Design review of a minibinder against a Lichenibacterium DUF1476 domain-containing protein

The target is the DUF1476 domain-containing protein from Lichenibacterium.

Target sequence: MTTFDDRERAFENLFAHDQDLAFRAQARRNRDIGLWAAGQLGQSGEAADLYASQVLMASVEKGGTEAVIAKVREDLARHGVAVSDHQIRHRMDEMLASAIDHVKHD

Starting binder sequence: MIEILSITEDNVRFRLRYGDLEFTVRGRREDGKIKSLTVRFEEDGKLLELFAKLDVNLKSAEDRIFEIAKLISEGLLNPGFKTVKAKEN

Predicted structure:
């Protein structure tokens, strides 16, 4: 069993027993990738917060992580920033690990 | 607990209490699907509104309402991205 597989299995085990923690971690991850993308769009402060809220709402409206990835990719491309779905997904995976740590200590 | 206040061919209204907030939600219906939600709640004396575009059945719309309420209660959505004025406007 690889370290990558162990991390994914640990996340699945955590959220099999606490759906509220899973929701909070995923929401935080989606907000964080939105804040990162806002920075790439040249936004800060309130503008960045509003953009991150729009990214969160993409998850609510379309359901799931793919909607977030698509919105971020399309918005960055429109701004002249070329980032692949894979690069966005990888960054989101790192943010999820941090988000899990955060919600577990809340 | 989400409560359906009314449901017609083209409209559905919900009420949800979550945490310290009460949410009033209107959903536009078309061909048995919920096409949008308008979520309203009061915070610090201000009436705030959030719009969500959907294309889901009623049960899924209820799930989305809970998700929105949780995000607002956790402070993850910017509370000022939509502010609804009183009827004097």
């Amino acid at each position: 069993m690889t370290t990558f597989d162990d991390r994914e299995r640990a996340f699945e085990n955590l959220f099999a027993h606490d759906q509220d923690l899973a929701f909070r971690a995923q929401a935080r991850r989606n907000r964080d990738i939105g804040l990162w993308a806002a920075g790439q769009l040249g936004q800060s402060g309130e503008a960045a917060d509003l953009y991150a809220s729009q990214v969160l709402m993409a998850s609510v409206e379309k359901g799931g992580t793919e909607a977030v990835i698509a919105k971020v990719r399309e918005d960055l491309a429109r701004h002249g920033v070329a980032v692949s779905d894979h690069q966005i997904r990888h960054r989101m995976d790192e943010m999820l690990a941090s988000a899990i740590d955060h919600v577990k200590h809340d | 607990m989400i409560e359906i206040l009314s449901i017609t061919e083209d409209n559905v209204r919900f009420r949800l209490r979550y945490g310290d907030l009460e949410f009033t939600v209107r959903g536009r219906r078309e061909d048995g699907k919920i096409k949008s939600l308008t979520v309203r709640f009061e915070e610090d004396g201000k009436l705030l509104e959030l719009f969500a575009k959907l294309d889901v059945n009623l049960k899924s719309a209820e799930d989305r309402i809970f998700e929105i309420a949780k995000l607002i209660s956790e402070g993850l959505l910017n509370p000022g991205f939509k502010t609804v004025k009183a009827k004097e406007n």

Every structure here is modelled, and every gain or loss of binding is computed rather than measured.

As a result of A52L+E74P, predicted affinity falls sharply from the starting baseline. On the binder's fifth strand, leucine rests against target M57 and E61, which alanine only grazed. In the binder's helix, P74 gives up the salt bridge to target R24. Binder F81 gains contacts with target L50, S53 and M57, while binder L50 loses M57. Proline may distort the helix, but the two edits cannot be separated.

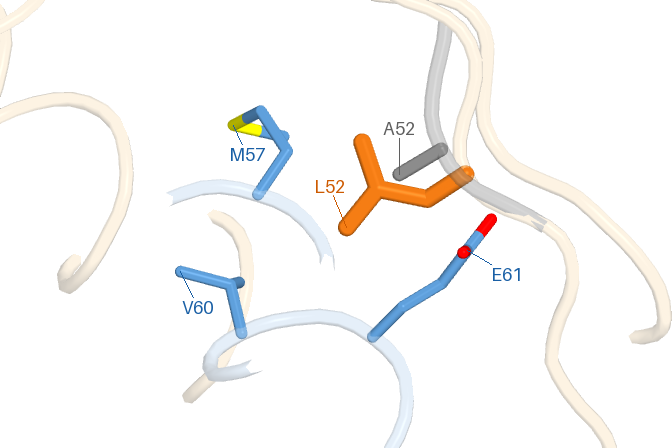
A52L beside target M57, V60 and E61, with the old side chain gray, the new one orange and target residues blue. The close-ups each come from a single predicted structure, whose polar contacts are dashed; a bond that most other predictions lack is treated as absent in the text.

For L50E+K53V+L76I, predicted affinity is greatly diminished, and the complex cannot be modelled reliably. In the baseline, binder L50 touches target M57, K53 makes a backbone hydrogen bond to target E61, and loop residue L76 lies against target A27 and R31. A charge beside the nonpolar methionine is one plausible cost.

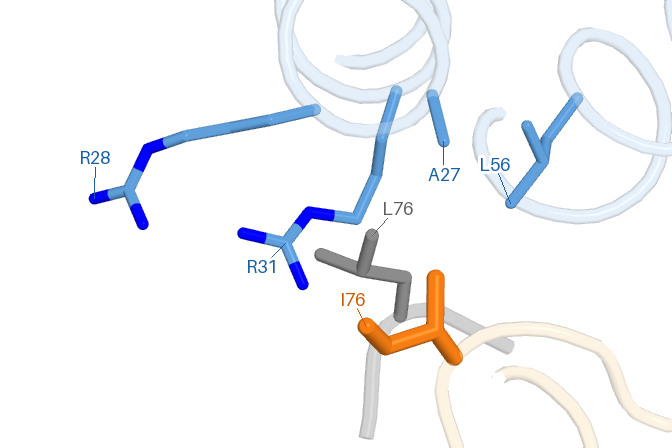
L76I with target A27, R28, R31 and L56.

The computed call for A52Y+F81S is that binding is far down, with no dependable placement of the binder. A52 only brushes target M57 and E61, and loop residue F81 has no lasting target contact, so lost contacts explain little. Tyrosine may be too bulky for the space alanine occupies.

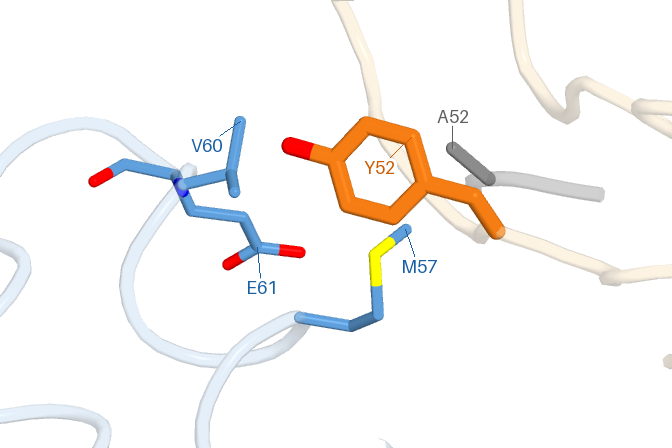
A52Y near target M57, V60 and E61.

Should F51D+K53S+I72L be adopted, the target is expected to be held much more weakly. The binding mode becomes uncertain. Binder F51 skims target M57 and E61, K53 bonds to E61 through the backbone, and helix residue I72 has no steady contact. Aspartate could be unwelcome near the acidic E61, or losing the aromatic ring could unsettle the binder's fold.

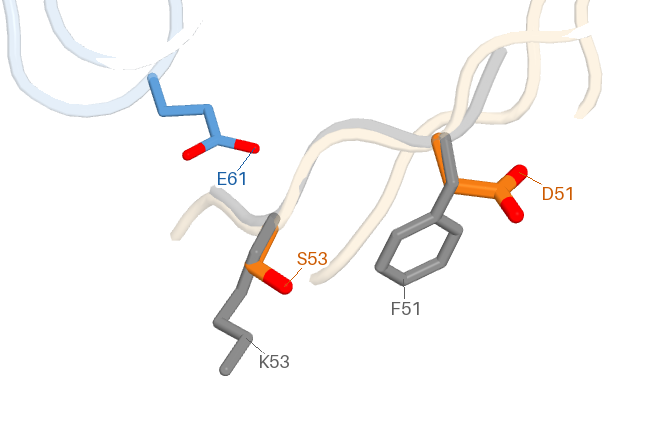
F51D and K53S near target E61, with the variant laid onto the earlier design's pose.

With L71W+L76V, predicted affinity drops steeply. Helix position 71 leaves target F23, its tryptophan lying against A27, L56 and V60 instead. V76 keeps target R31 but trades A27 for L56, and binder L77 loses target M57. Both edits stay hydrophobic, which suggests that shape matters on this patch as well as nonpolar character.

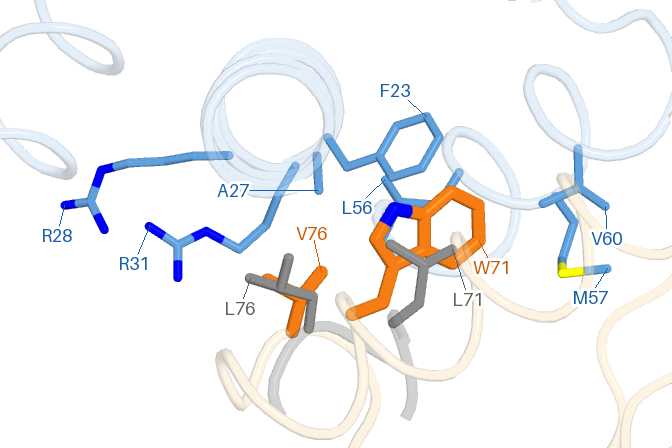
L71W and L76V among target F23, A27, R31, L56 and V60.

For L50I+K53N+N78V, predicted affinity improves, and this variant becomes the baseline. Loop residue V78 keeps the backbone hydrogen bond to target S53 and adds contacts with target D49 and L50. Binder F81 settles against target S53, Q54 and M57. N53 preserves the backbone bond to target E61, while I50 only grazes M57. Broader nonpolar coverage by the loop may explain the gain, though no edit is isolated.

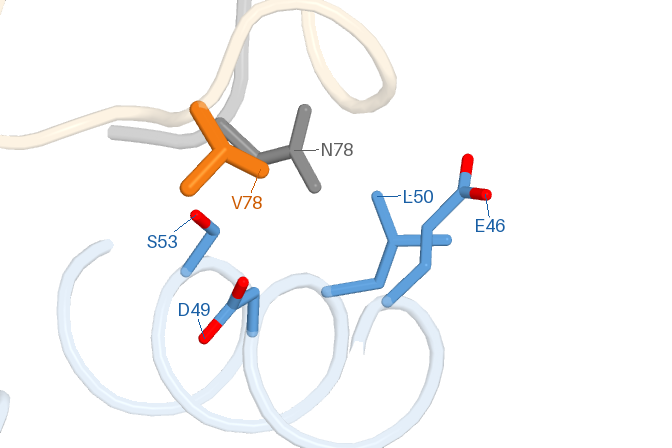
N78V with target E46, D49, L50 and S53.

The call for N53D+L71A+E88A is a large predicted loss of binding. D53 retains the backbone bond but places a negative charge near target E61. Binder L71 touches both F23 and L56 of the target in this baseline, whereas alanine reaches only L56. Position 88 has no steady contact either way. Repulsion and lost hydrophobic coverage could both contribute.

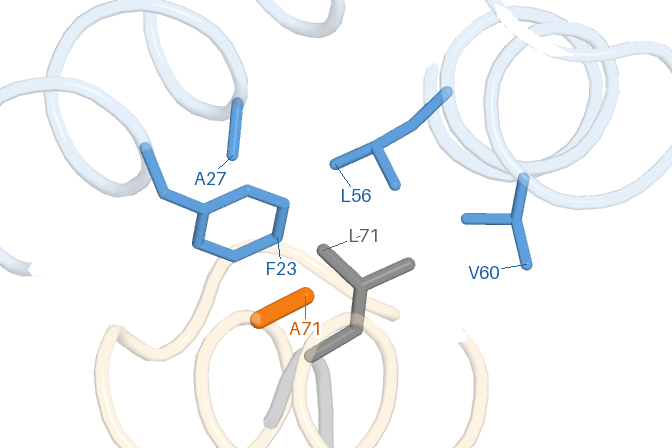
L71A with target F23, A27, L56 and V60.

Adopting A52K+I68L would loosen the predicted hold on the target considerably. K52 lies against target M57 and V60 and hydrogen bonds to the M57 backbone, and helix residue L68 touches the same pair as isoleucine did. However, binder N53 and L54 lose target E61, and R64 loses its bond to the target V60 backbone. The longer side chain at 52 may gain its contacts by displacing its neighbours.

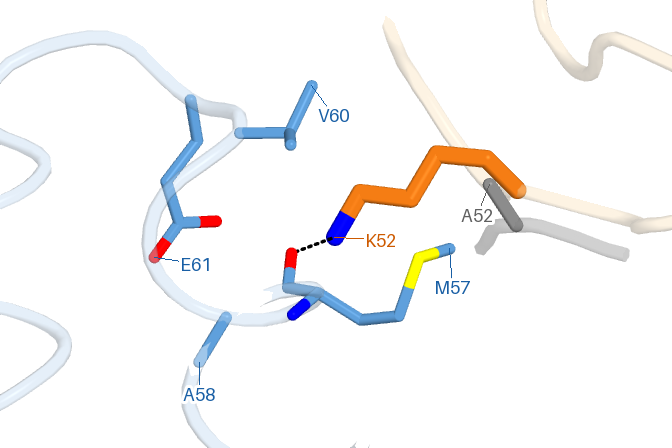
A52K with target M57, A58, V60 and E61.

As a result of Y18F+E74D+L77A, computed affinity decreases heavily, and no trustworthy complex emerges. Y18, on the binder's second strand, hardly meets target D20. E74 now lies against target R24 and near the like charge of D20, and aspartate keeps that charge. Loop residue L77 covers target S53, L56 and M57, so shortening it probably removes useful packing.

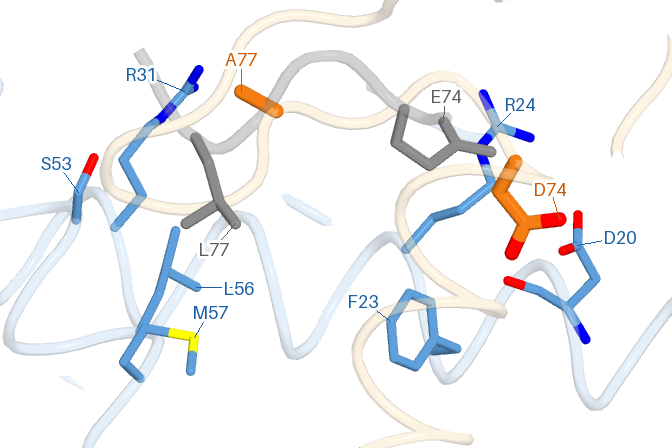
L77A and E74D near target D20, R24, S53, L56 and M57, with the variant laid onto the earlier design's pose.

Under Y18K+A52N+I68M, predicted affinity is much reduced, and the model cannot settle on a binding mode. Binder Y18 and A52 contact the target only lightly, while I68 sits against target M57 and V60. Flexible methionine may fit there less well than branched isoleucine, and position 52 is again enlarged, but the cause remains open.

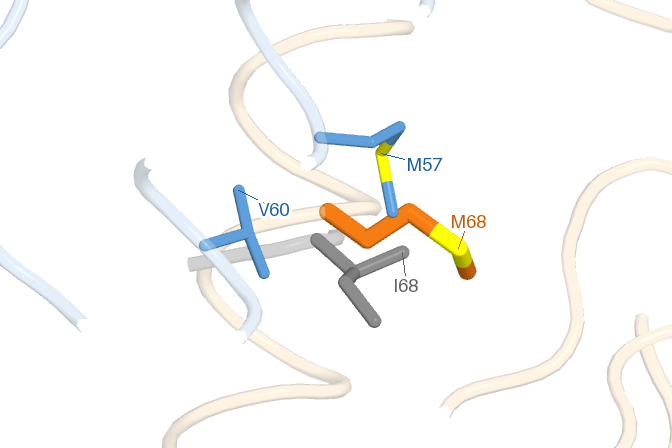
I68M beside target M57 and V60.

The computed call for K70R+L71M is that binding is down. In the binder's helix, R70 keeps target F23 and adds a salt bridge to D20, while M71 keeps target F23 and L56 and also reaches V60. These added contacts do not account for the loss.

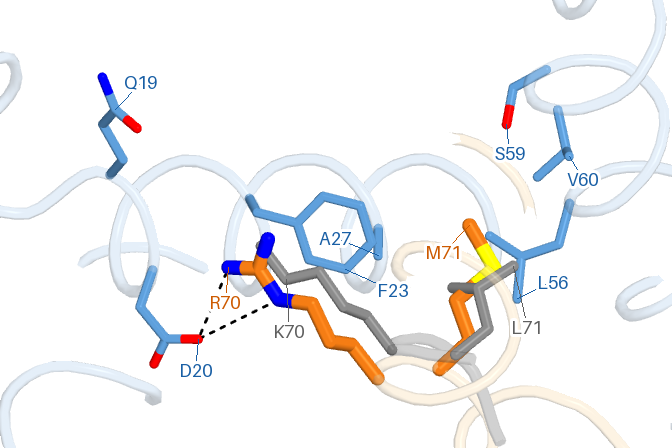
L71M and K70R with target D20, F23, L56 and V60.

Should I50V+R64Y+E74Q be adopted, the modelled grip on the target is far weaker. V50 grazes target M57 much as isoleucine did. In the helix, Y64 still touches target V60 but lacks arginine's hydrogen bond to its backbone, and binder I68 loses V60. Q74 sheds both the charge near target D20 and the R24 contact. Weaker anchoring around V60 is a plausible cause.

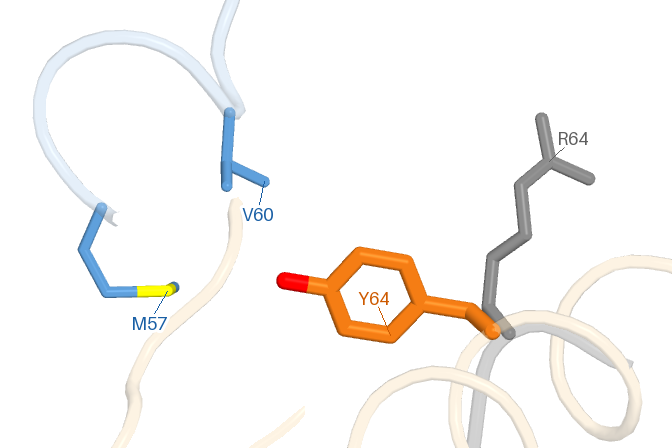
R64Y near target M57 and V60, with the old binder laid onto the new pose.

With R64Q+E67V+L71I, predicted affinity falls a long way, and the binder's position is unresolved. Glutamine may be too short for R64's bond to the target V60 backbone. E67 only skims target F23 and V60, while L71 covers F23 and L56. Valine and isoleucine also branch close to the backbone, which generally suits a helix less well.

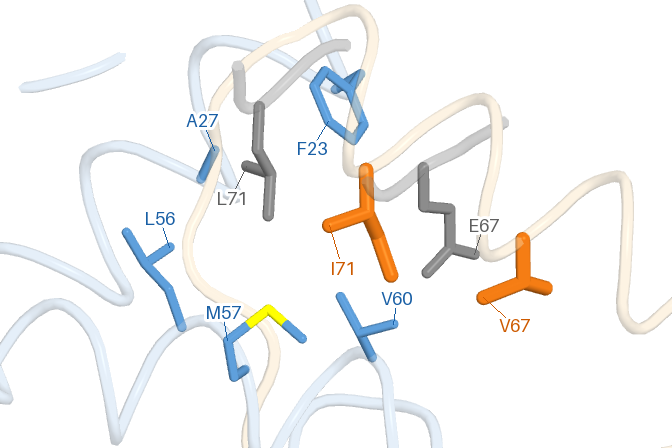
L71I and E67V near target F23, L56 and V60, with the variant laid onto the earlier design's pose.

For K70Q+L76R+F81H, expected affinity is severely diminished, with no reliable model of the complex. In the baseline, K70 touches target F23, L76 touches A27 and R31, and F81 touches S53, Q54 and M57. Arginine at 76 could be repelled by the target's nearby arginines, and histidine offers a more polar ring at 81.

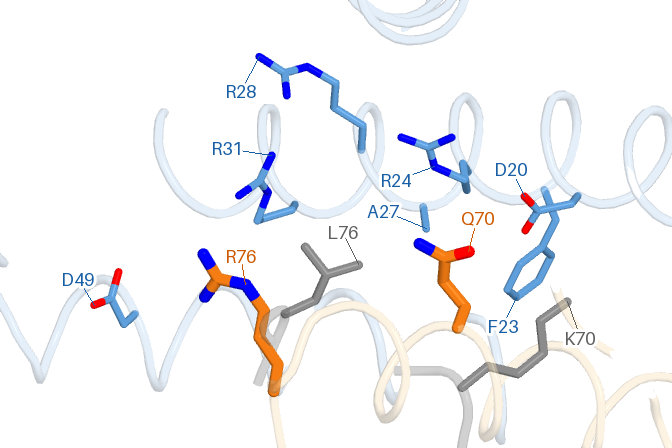
L76R and K70Q with target F23, R24, A27, R28 and R31.

The call for I50M+K70D is lower predicted binding. M50 makes fuller contact with target M57, and D70 forms a salt bridge to target R24 but leaves F23. Binder V78 loses target D49, and F81 loses S53 and Q54. The new ion pair apparently does not repay the packing lost.

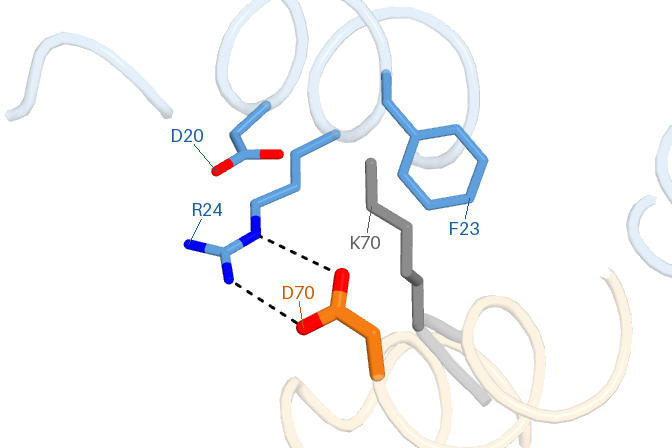
K70D with target D20, F23 and R24.

Should E74T+G80L be adopted, the target is predicted to be held more tightly, so both edits are carried forward. T74 only brushes target F23 and R24 and removes the negative charge near D20. In the loop, L80 lies against target S53 and M57, whereas glycine just grazed target L50. Binder L76 exchanges target R31 for R28 and L56 and gains a backbone bond to S53, while L77 loses S53 and V78 loses D49. Added loop packing and reduced repulsion may both help.

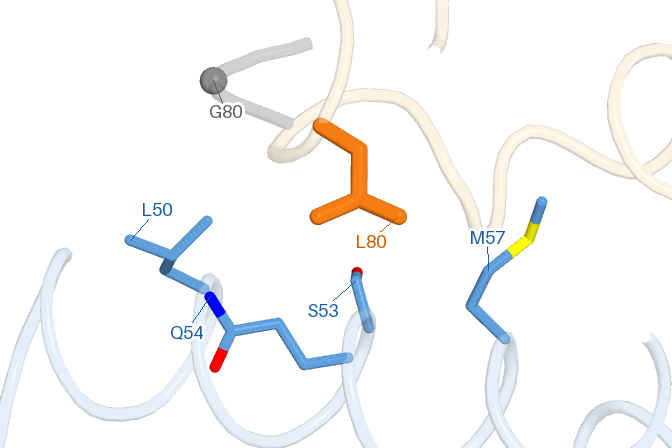
G80L with target L50, S53, Q54 and M57, with the old binder laid onto the new pose.

The best design carries L50I+K53N+E74T+N78V+G80L. Its interface is modelled with confidence, and its predicted binding is far better than that of the start.

Final binder sequence: MIEILSITEDNVRFRLRYGDLEFTVRGRREDGKIKSLTVRFEEDGKLLEIFANLDVNLKSAEDRIFEIAKLISTGLLVPLFKTVKAKEN

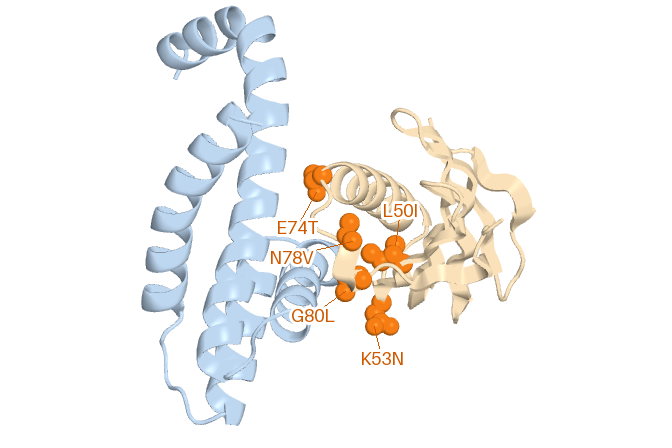
The whole final complex, with the target pale blue, the binder pale orange and side chains that differ from the start as orange spheres.

The predictions favor hydrophobic coverage of target F23, A27, L56, M57 and V60. Binder I50 meets M57, I68 meets M57 and V60, L71 meets F23 and L56, and K70 also leans on F23, probably through its long aliphatic stem. The loop should stay nonpolar, with L76 on target A27, R28 and L56, L77 on L56 and M57, P79 on D49, L50 and S53, and L80 on S53 and M57.

The favored polar contacts involve the backbone: binder N53 with target E61, L76 with target S53, and the long R64 side chain with the main chain of V60 and E61. Binder L54 also rests against E61. Small, neutral threonine suits position 74 in the final design, although neutral glutamine and proline both appear in variants predicted to be much weaker.

The predictions argue against enlarging A52, replacing I68, L71 or R64, shortening L77, placing acids near target E61, or bringing arginine to position 76. Variants with new salt bridges from position 70 also fare worse. Because every variant combines edits, these preferences are inferences about each position.